Side-chain changes in a nanobody designed against a Fusobacterium DUF4878 protein

The target is a DUF4878 domain-containing protein from Fusobacterium.

Target sequence: MKKIFILMILGIFLTSCSNIGKREEITLKEKESLIVLIEDIKNNLQKGETELLEKTLIPSIRNNFAKDEIQNINFSKVNIFNSKPKFLGERATNIVGFNVQSSTIYYEVEYQLKNEEWKIVKFKERRR

Starting nanobody (the binder), numbered sequentially: EVQLVESGGGLVQAGGSLRLSCVASGITLGDNPAAWYRQPPGNERDWVATIADGKTFYADSVKGRFTVSRDNAKNTLYLQMNSLEPEDTATYYCWDLENDIWGQGTLVTVSS

Here is the predicted structure of the unmutated complex.
Amino acid sequence: MKKIFILMILGIFLTSCSNIGKREEITLKEKESLIVLIEDIKNNLQKGETELLEKTLIPSIRNNFAKDEIQNINFSKVNIFNSKPKFLGERATNIVGFNVQSSTIYYEVEYQLKNEEWKIVKFKERRR
Amino acid sequence: EVQLVESGGGLVQAGGSLRLSCVASGITLGDNPAAWYRQPPGNERDWVATIADGKTFYADSVKGRFTVSRDNAKNTLYLQMNSLEPEDTATYYCWDLENDIWGQGTLVTVSS
């Protein structure tokens, strides 16, 4: 279990995103689509299905995960929870927690709306 | 000013119960992720319970004995601790994850 969290820590990245042309306000449907996406990712992970997460990660993040690091994590033994996203235009942030038995690791996650799809563009472990 | 203040700690005999409170001021807890941690004497701070996303989660050592809840009208997070054991002796802290704010802690001592 602790090795699973250590592998997630290795996924910390610095990514850059262009803000040129970014709208200051997005629709309620666009906001709701992120909430649905997060729930879908969590549900798929609980079933051992990582494809939606991998698709949602931008390539620089996805390329830093070796295929076996993500696919070898047994998410069915992990409780995943999140805060409601806070929106600033086409960007959003929340907290995502991963809980196993006596350990919990928290990530600050950033999302970007790109071509009508939400992508995970950054995540960073929040230290306790 | 923004702060979390824990209370409800004290001395209790094994098998007893305590209810800890964590009152927030300067922020609204709402449905933000929030957690209880504890630090046993001479040891590292350990996770106890989390309330988030309409769900509750517990460390195996407290599952079935402890209950985390909150009352948004009072802007307060609670930890109900039942069937206390000497191993539960610790300083208990609440943590609001969204704002990354900890309380000062409240001491719980469980005697045999």

Every structure and outcome here is a computed prediction, untested by experiment.

Round 1. A34M changes a CDR1 residue with no steady target contact. The variant is predicted to bind more tightly and becomes the running best. M34 makes no steady contact either, although the hydrogen bond to target Y106 passes from binder Y37 to T50. Any benefit is presumably indirect.

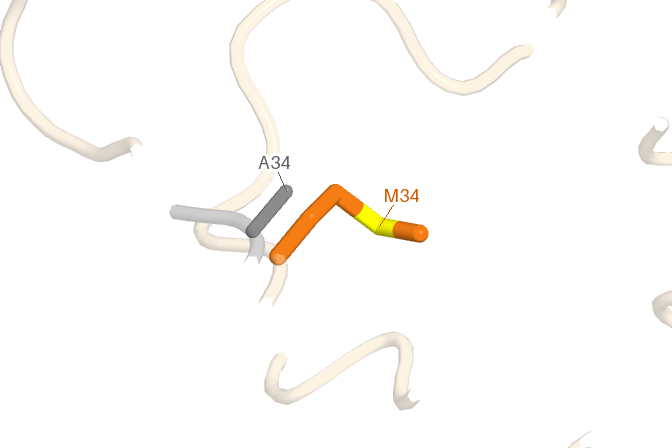
A34M, with no target residue near enough to draw; close-ups show old side chains gray, new ones orange and target residues blue. The close-ups each come from a single predicted structure, whose polar contacts are dashed; the description keeps to bonds found in a majority of the models.

Round 2. D53N in CDR2 accompanies E98W in CDR3. D53 pairs with target K42 but lies near the like-charged E39; E98 bonds to target S83 and K86. Predicted binding tightens, and both changes are kept. N53 hydrogen-bonds to target N79 and the I80 backbone, while W98 lies against target N82, S83 and K84, bonding backbone to backbone with K84. Binder A52 gains a backbone bond to target N79. Together, these contacts seem to outweigh the lost salt bridges.

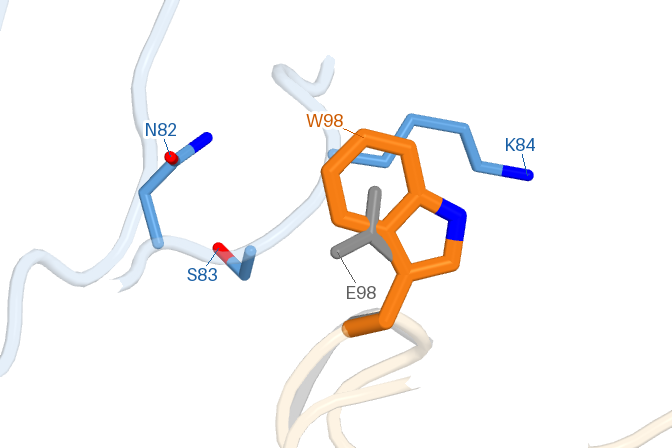
E98W with target N82, S83 and K84.

Round 3. T50I alters a CDR2 residue resting on target F81 and N99, and L97Q a CDR3 residue touching target F81, N82, S83 and Y106. The pair is predicted to bind far more weakly and is dropped. No reliable pose emerges. A polar glutamine may suit this aromatic patch poorly, but T50I could also be responsible.

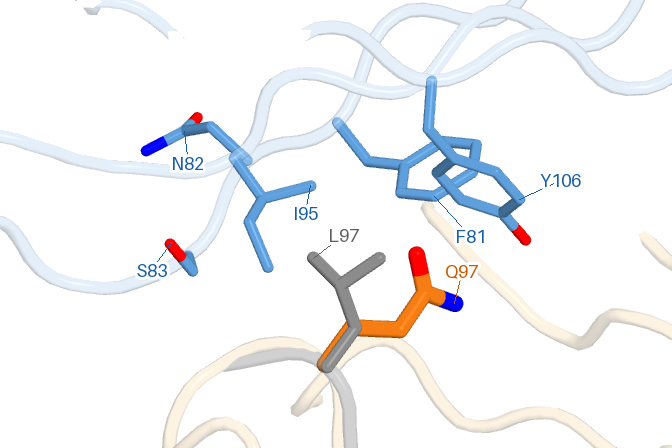
L97Q, overlaid on the earlier pose, with target F81, N82, S83, I95 and Y106.

Round 4. P33A replaces the CDR1 proline against target F81, and F57W enlarges a CDR2 ring touching target N79 and N99. Predicted binding is much weaker, so the running best stands. A33 only grazes F81, W57 keeps just N79, and binder A52 loses its backbone bond. Reduced cover of F81 and added bulk at 57 are both plausible causes.

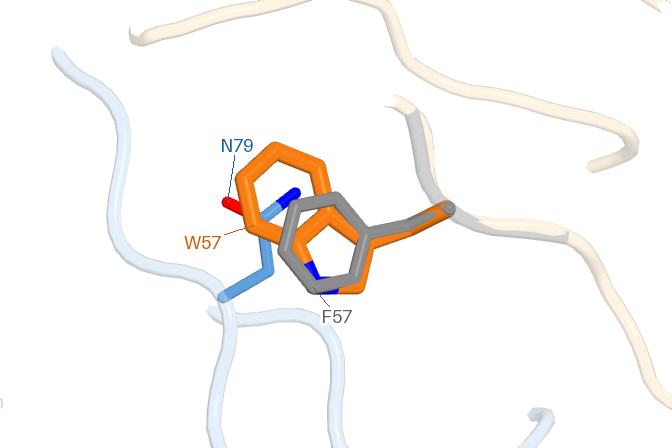
F57W with target N79.

Round 5. N53L replaces the amide bonded to target N79 and I80, while W98E restores glutamate where tryptophan covers target N82 to K84. This variant is predicted to bind far more weakly and is discarded. The pose shifts, taking L53 to target N82 to K84 and returning E98 to S83 and K86. Leucine cannot make the amide's hydrogen bonds, and the recovered salt bridge apparently does not compensate.

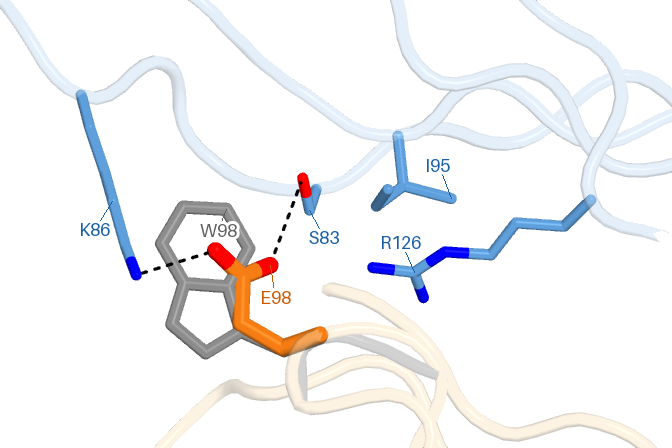
W98E with target S83, K86, I95 and R126.

Round 6. T50H and F57N alter residues that touch target F81 and N79 respectively, and share target N99. Predicted binding is essentially unchanged, and neither is kept. H50 preserves the threonine's contacts and N57 hydrogen-bonds to target N99, suggesting that position 57 need not be aromatic.

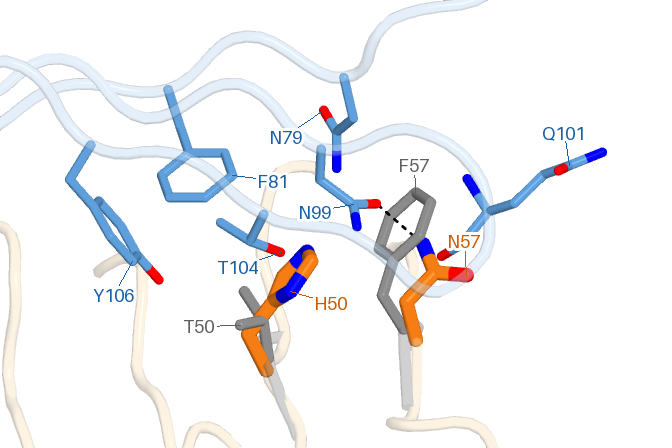
T50H and F57N with target N79, F81, N99, Q101, T104 and Y106.

Round 7. K55R and Y58F change CDR2 residues that merely brush target N79 and S102. The variant is predicted to bind about as tightly as the running best, which remains. Both replacements stay peripheral, probably explaining the tolerance.

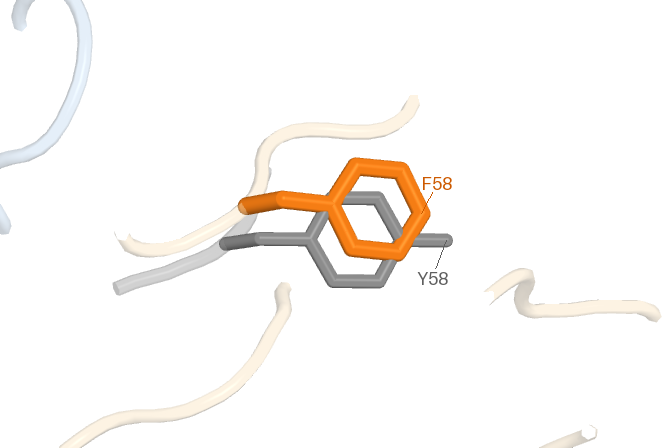
Y58F, with no target residue near enough to draw.

Round 8. N53F replaces the hydrogen-bonding partner of target N79 and I80; N99I changes a CDR3 residue that skims target K84. Much weaker binding is predicted, and both are dropped. F53 lies instead on target F81 to S83, I99 has no steady contact, and binder A52 loses its backbone bond. As with leucine, a nonpolar residue at 53 seems unable to hold the CDR2 loop in place.

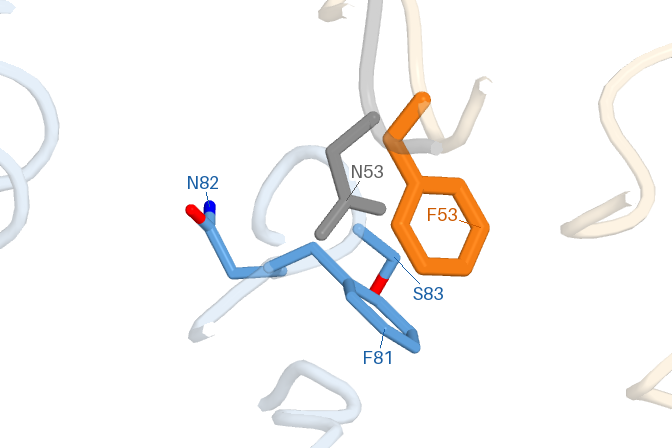
N53F with target F81, N82 and S83.

Round 9. F57H changes the ring on target N79 and N99, and W95F shrinks the CDR3 ring on target Y106. The pair is predicted to bind more weakly and is set aside. In a shifted pose, H57 bonds to N79 and touches target F81, but F95 has no steady contact. Reaching Y106 may require the larger ring.

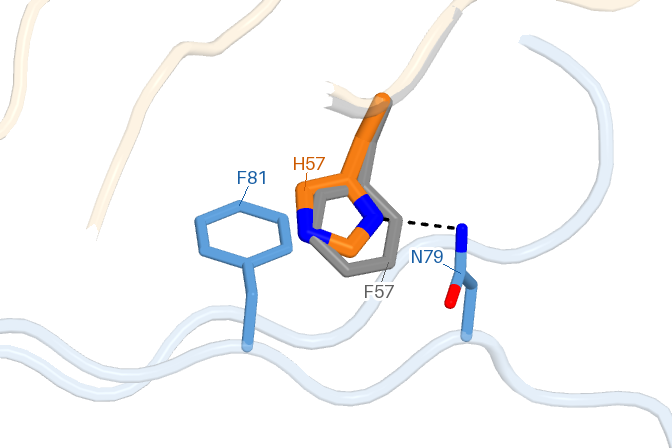
F57H with target N79 and F81.

Round 10. Y58F, at the fringe of target S102, is paired with D100Y, whose CDR3 aspartate forms a salt bridge with target K86 and touches target I95. Predicted binding weakens, leaving the running best intact. F58 has no steady contact and Y100 scarcely reaches target R126. Since Y58F was tolerated in round 7, the lost charge is the likelier cause.

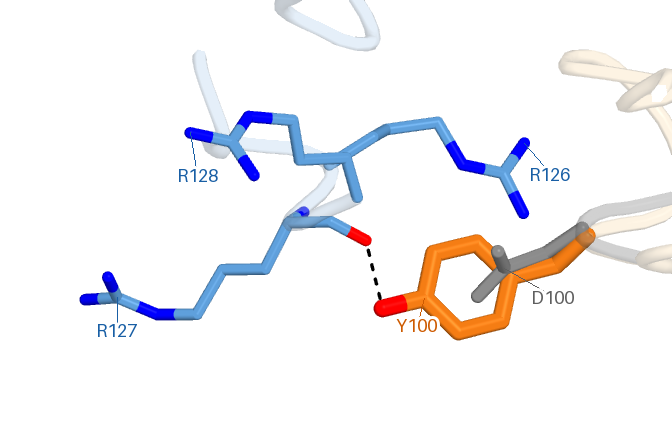
D100Y with target R126, R127 and R128.

Round 11. F57W adds bulk beside target N79 and N99, while L97A trims the leucine spanning target F81, N82, S83 and Y106. The variant is predicted to bind far more weakly and is abandoned. Its placement on the target is uncertain. Alanine would leave the aromatic patch underfilled, although F57W also featured in the weakening of round 4.

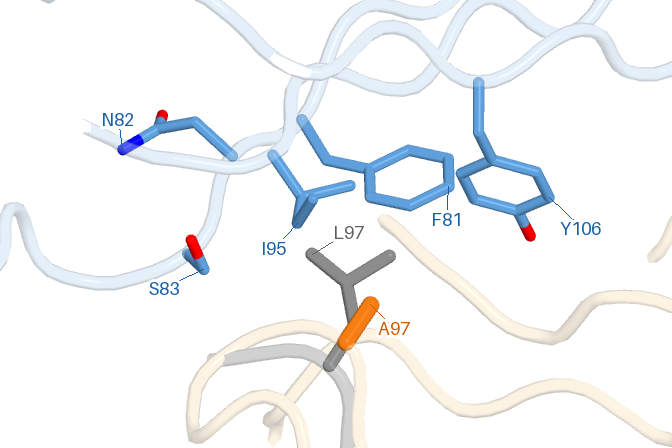
L97A with target F81, N82, S83, I95 and Y106.

Round 12. F57S removes the ring against target N79 and N99, and L97I reshapes the side chain between target F81 and Y106. Tighter binding is predicted, making this the running best. S57 hydrogen-bonds to target N99, while I97 retains only F81. A small polar residue may suit the asparagine while isoleucine preserves the nonpolar contact, but their contributions are not separated.

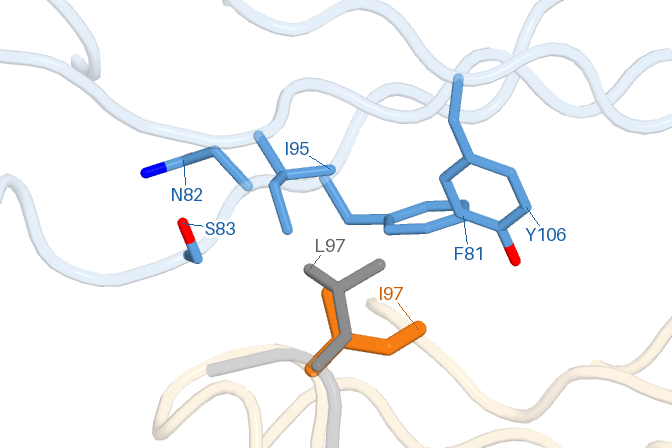
L97I with target F81, N82, S83, I95 and Y106.

Round 13. N53Q lengthens the amide bonded to target N79 and the I80 backbone. It is predicted to bind more weakly and is not kept. Q53 retains the I80 bond but only rests against N79, so the extra methylene probably spoils the geometry for making both.

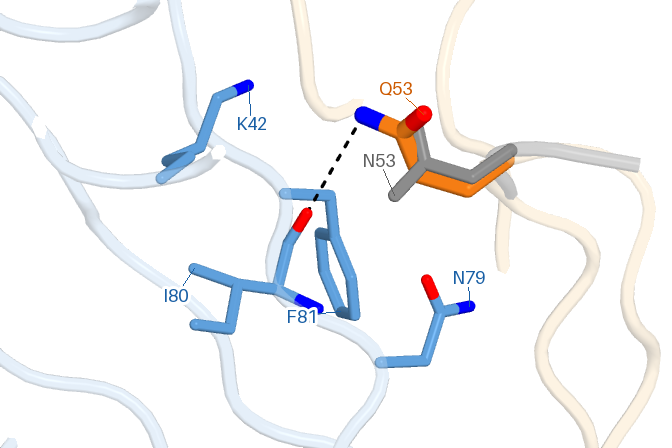
N53Q with target K42, N79, I80 and F81.

Round 14. A52L enlarges a CDR2 residue that touches target F81 and bonds through its backbone to target N79. Predicted binding becomes far weaker, and alanine stays. L52 hardly contacts target N79 and I80, and binder N53 loses both hydrogen bonds. The bulk likely pushes the loop off the target strand.

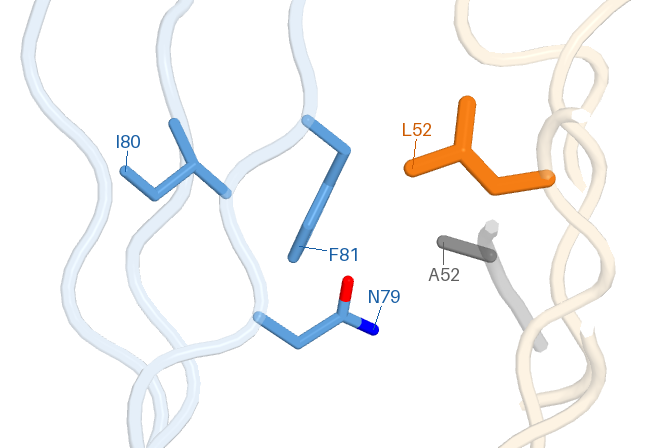
A52L with target N79, I80 and F81.

Round 15. T50W enlarges the residue on target F81, and N53S shortens the partner of target N79 and I80. The pair is predicted to bind much more weakly and is dropped. W50 touches N79 and F81, but S53 has no steady contact and binder A52 loses its hold. Serine may be too short, tryptophan too large, or both.

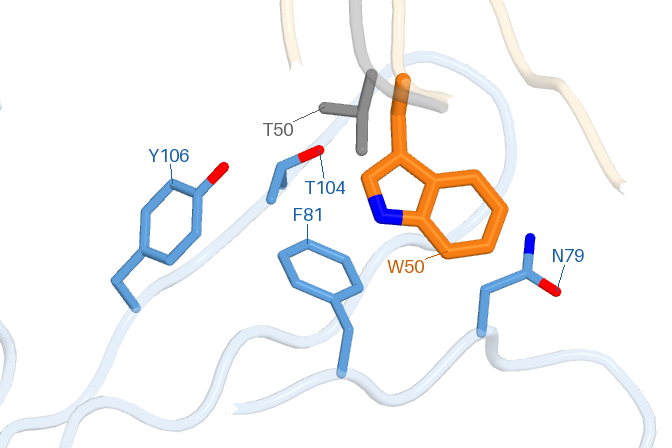
T50W with target N79, F81, T104 and Y106.

Round 16. S57L replaces the hydroxyl bonded to target N99. Far weaker binding is predicted, so serine remains. L57 touches that asparagine without bonding, and binder W47 loses target S103. This suggests a polar preference here, although the earlier tolerance of phenylalanine means the lost bond may not explain everything.

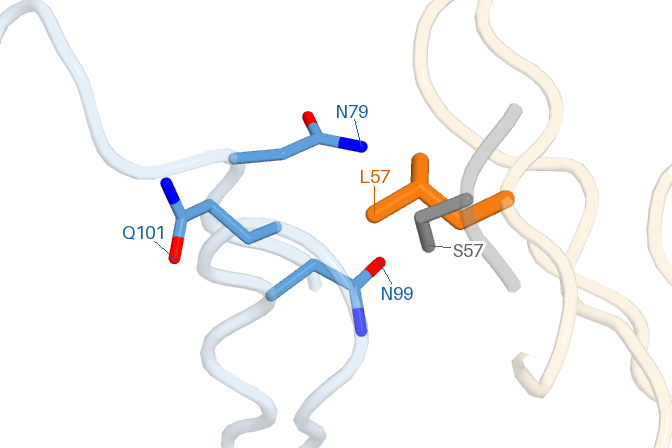
S57L with target N79, N99 and Q101.

Round 17. K55T shortens a residue now resting on target N79, and N99D adds a charge at the edge of target K84. The variant is predicted to bind more weakly and is discarded. D99 forms a salt bridge with K84, but T55 barely reaches N79, and binder Y37 and W102 leave target R128. The exposed ion pair may be worth less than the lost packing.

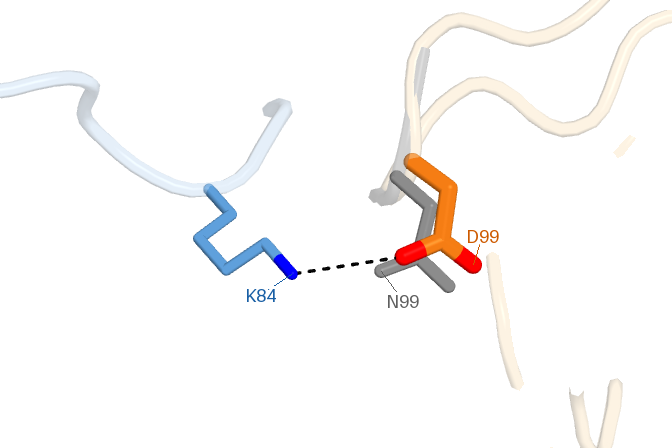
N99D with target K84.

Round 18. S57F restores the ring where serine bonds to target N99, and W98Q replaces the tryptophan on target S83 and K84. Predicted binding is much weaker, and neither is kept. F57 touches target N79, while Q98 touches target S83 and K86 and bonds to the K84 backbone. Binder W47 loses target S103 and T104, and A52 its backbone bond. Either change could be unsettling these contacts.

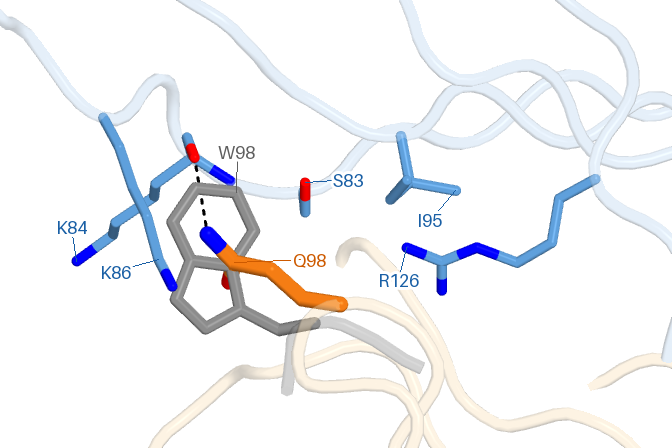
W98Q with target S83, K84, K86, I95 and R126.

The overall best design comes from round 12 and carries A34M, D53N, F57S, L97I and E98W. It has a confidently modelled interface and is predicted to bind far more tightly than the starting nanobody.

Final sequence: EVQLVESGGGLVQAGGSLRLSCVASGITLGDNPMAWYRQPPGNERDWVATIANGKTSYADSVKGRFTVSRDNAKNTLYLQMNSLEPEDTATYYCWDIWNDIWGQGTLVTVSS

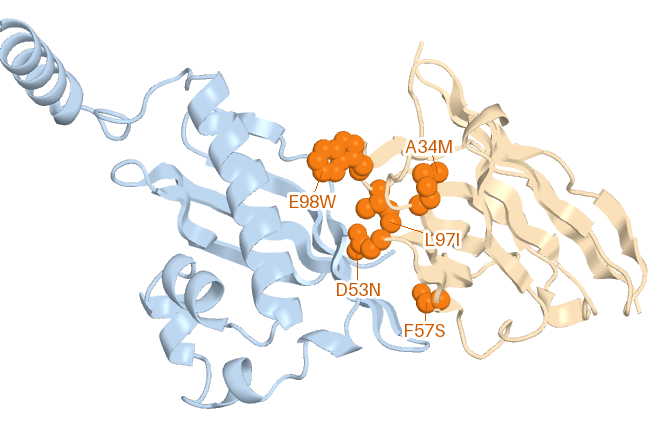
The final complex, with the target pale blue, the binder pale orange and side chains differing from the start as orange spheres.

The predictions favor a binder that covers target F81 with compact side chains, here P33, T50, A52 and I97, and hydrogen-bonds along the adjoining strand at target N79 and I80. The single changes give the clearest guidance: a small residue at binder 52, asparagine at 53 and serine rather than leucine at 57, facing target N99. Methionine at 34 is also favored, despite making no steady contact.

Paired changes suggest, less firmly, leucine or isoleucine at binder 97, tryptophans at 95 and 98 for target Y106 and S83 to K84, and an acidic residue at 100, which ends up paired with target R126 and R128. Framework W47 covers target S102 to T104, but was never varied. The predictions disfavor bulk at 52, longer, shorter or nonpolar replacements at 53, small or polar residues at 97, and giving up packing for exposed salt bridges.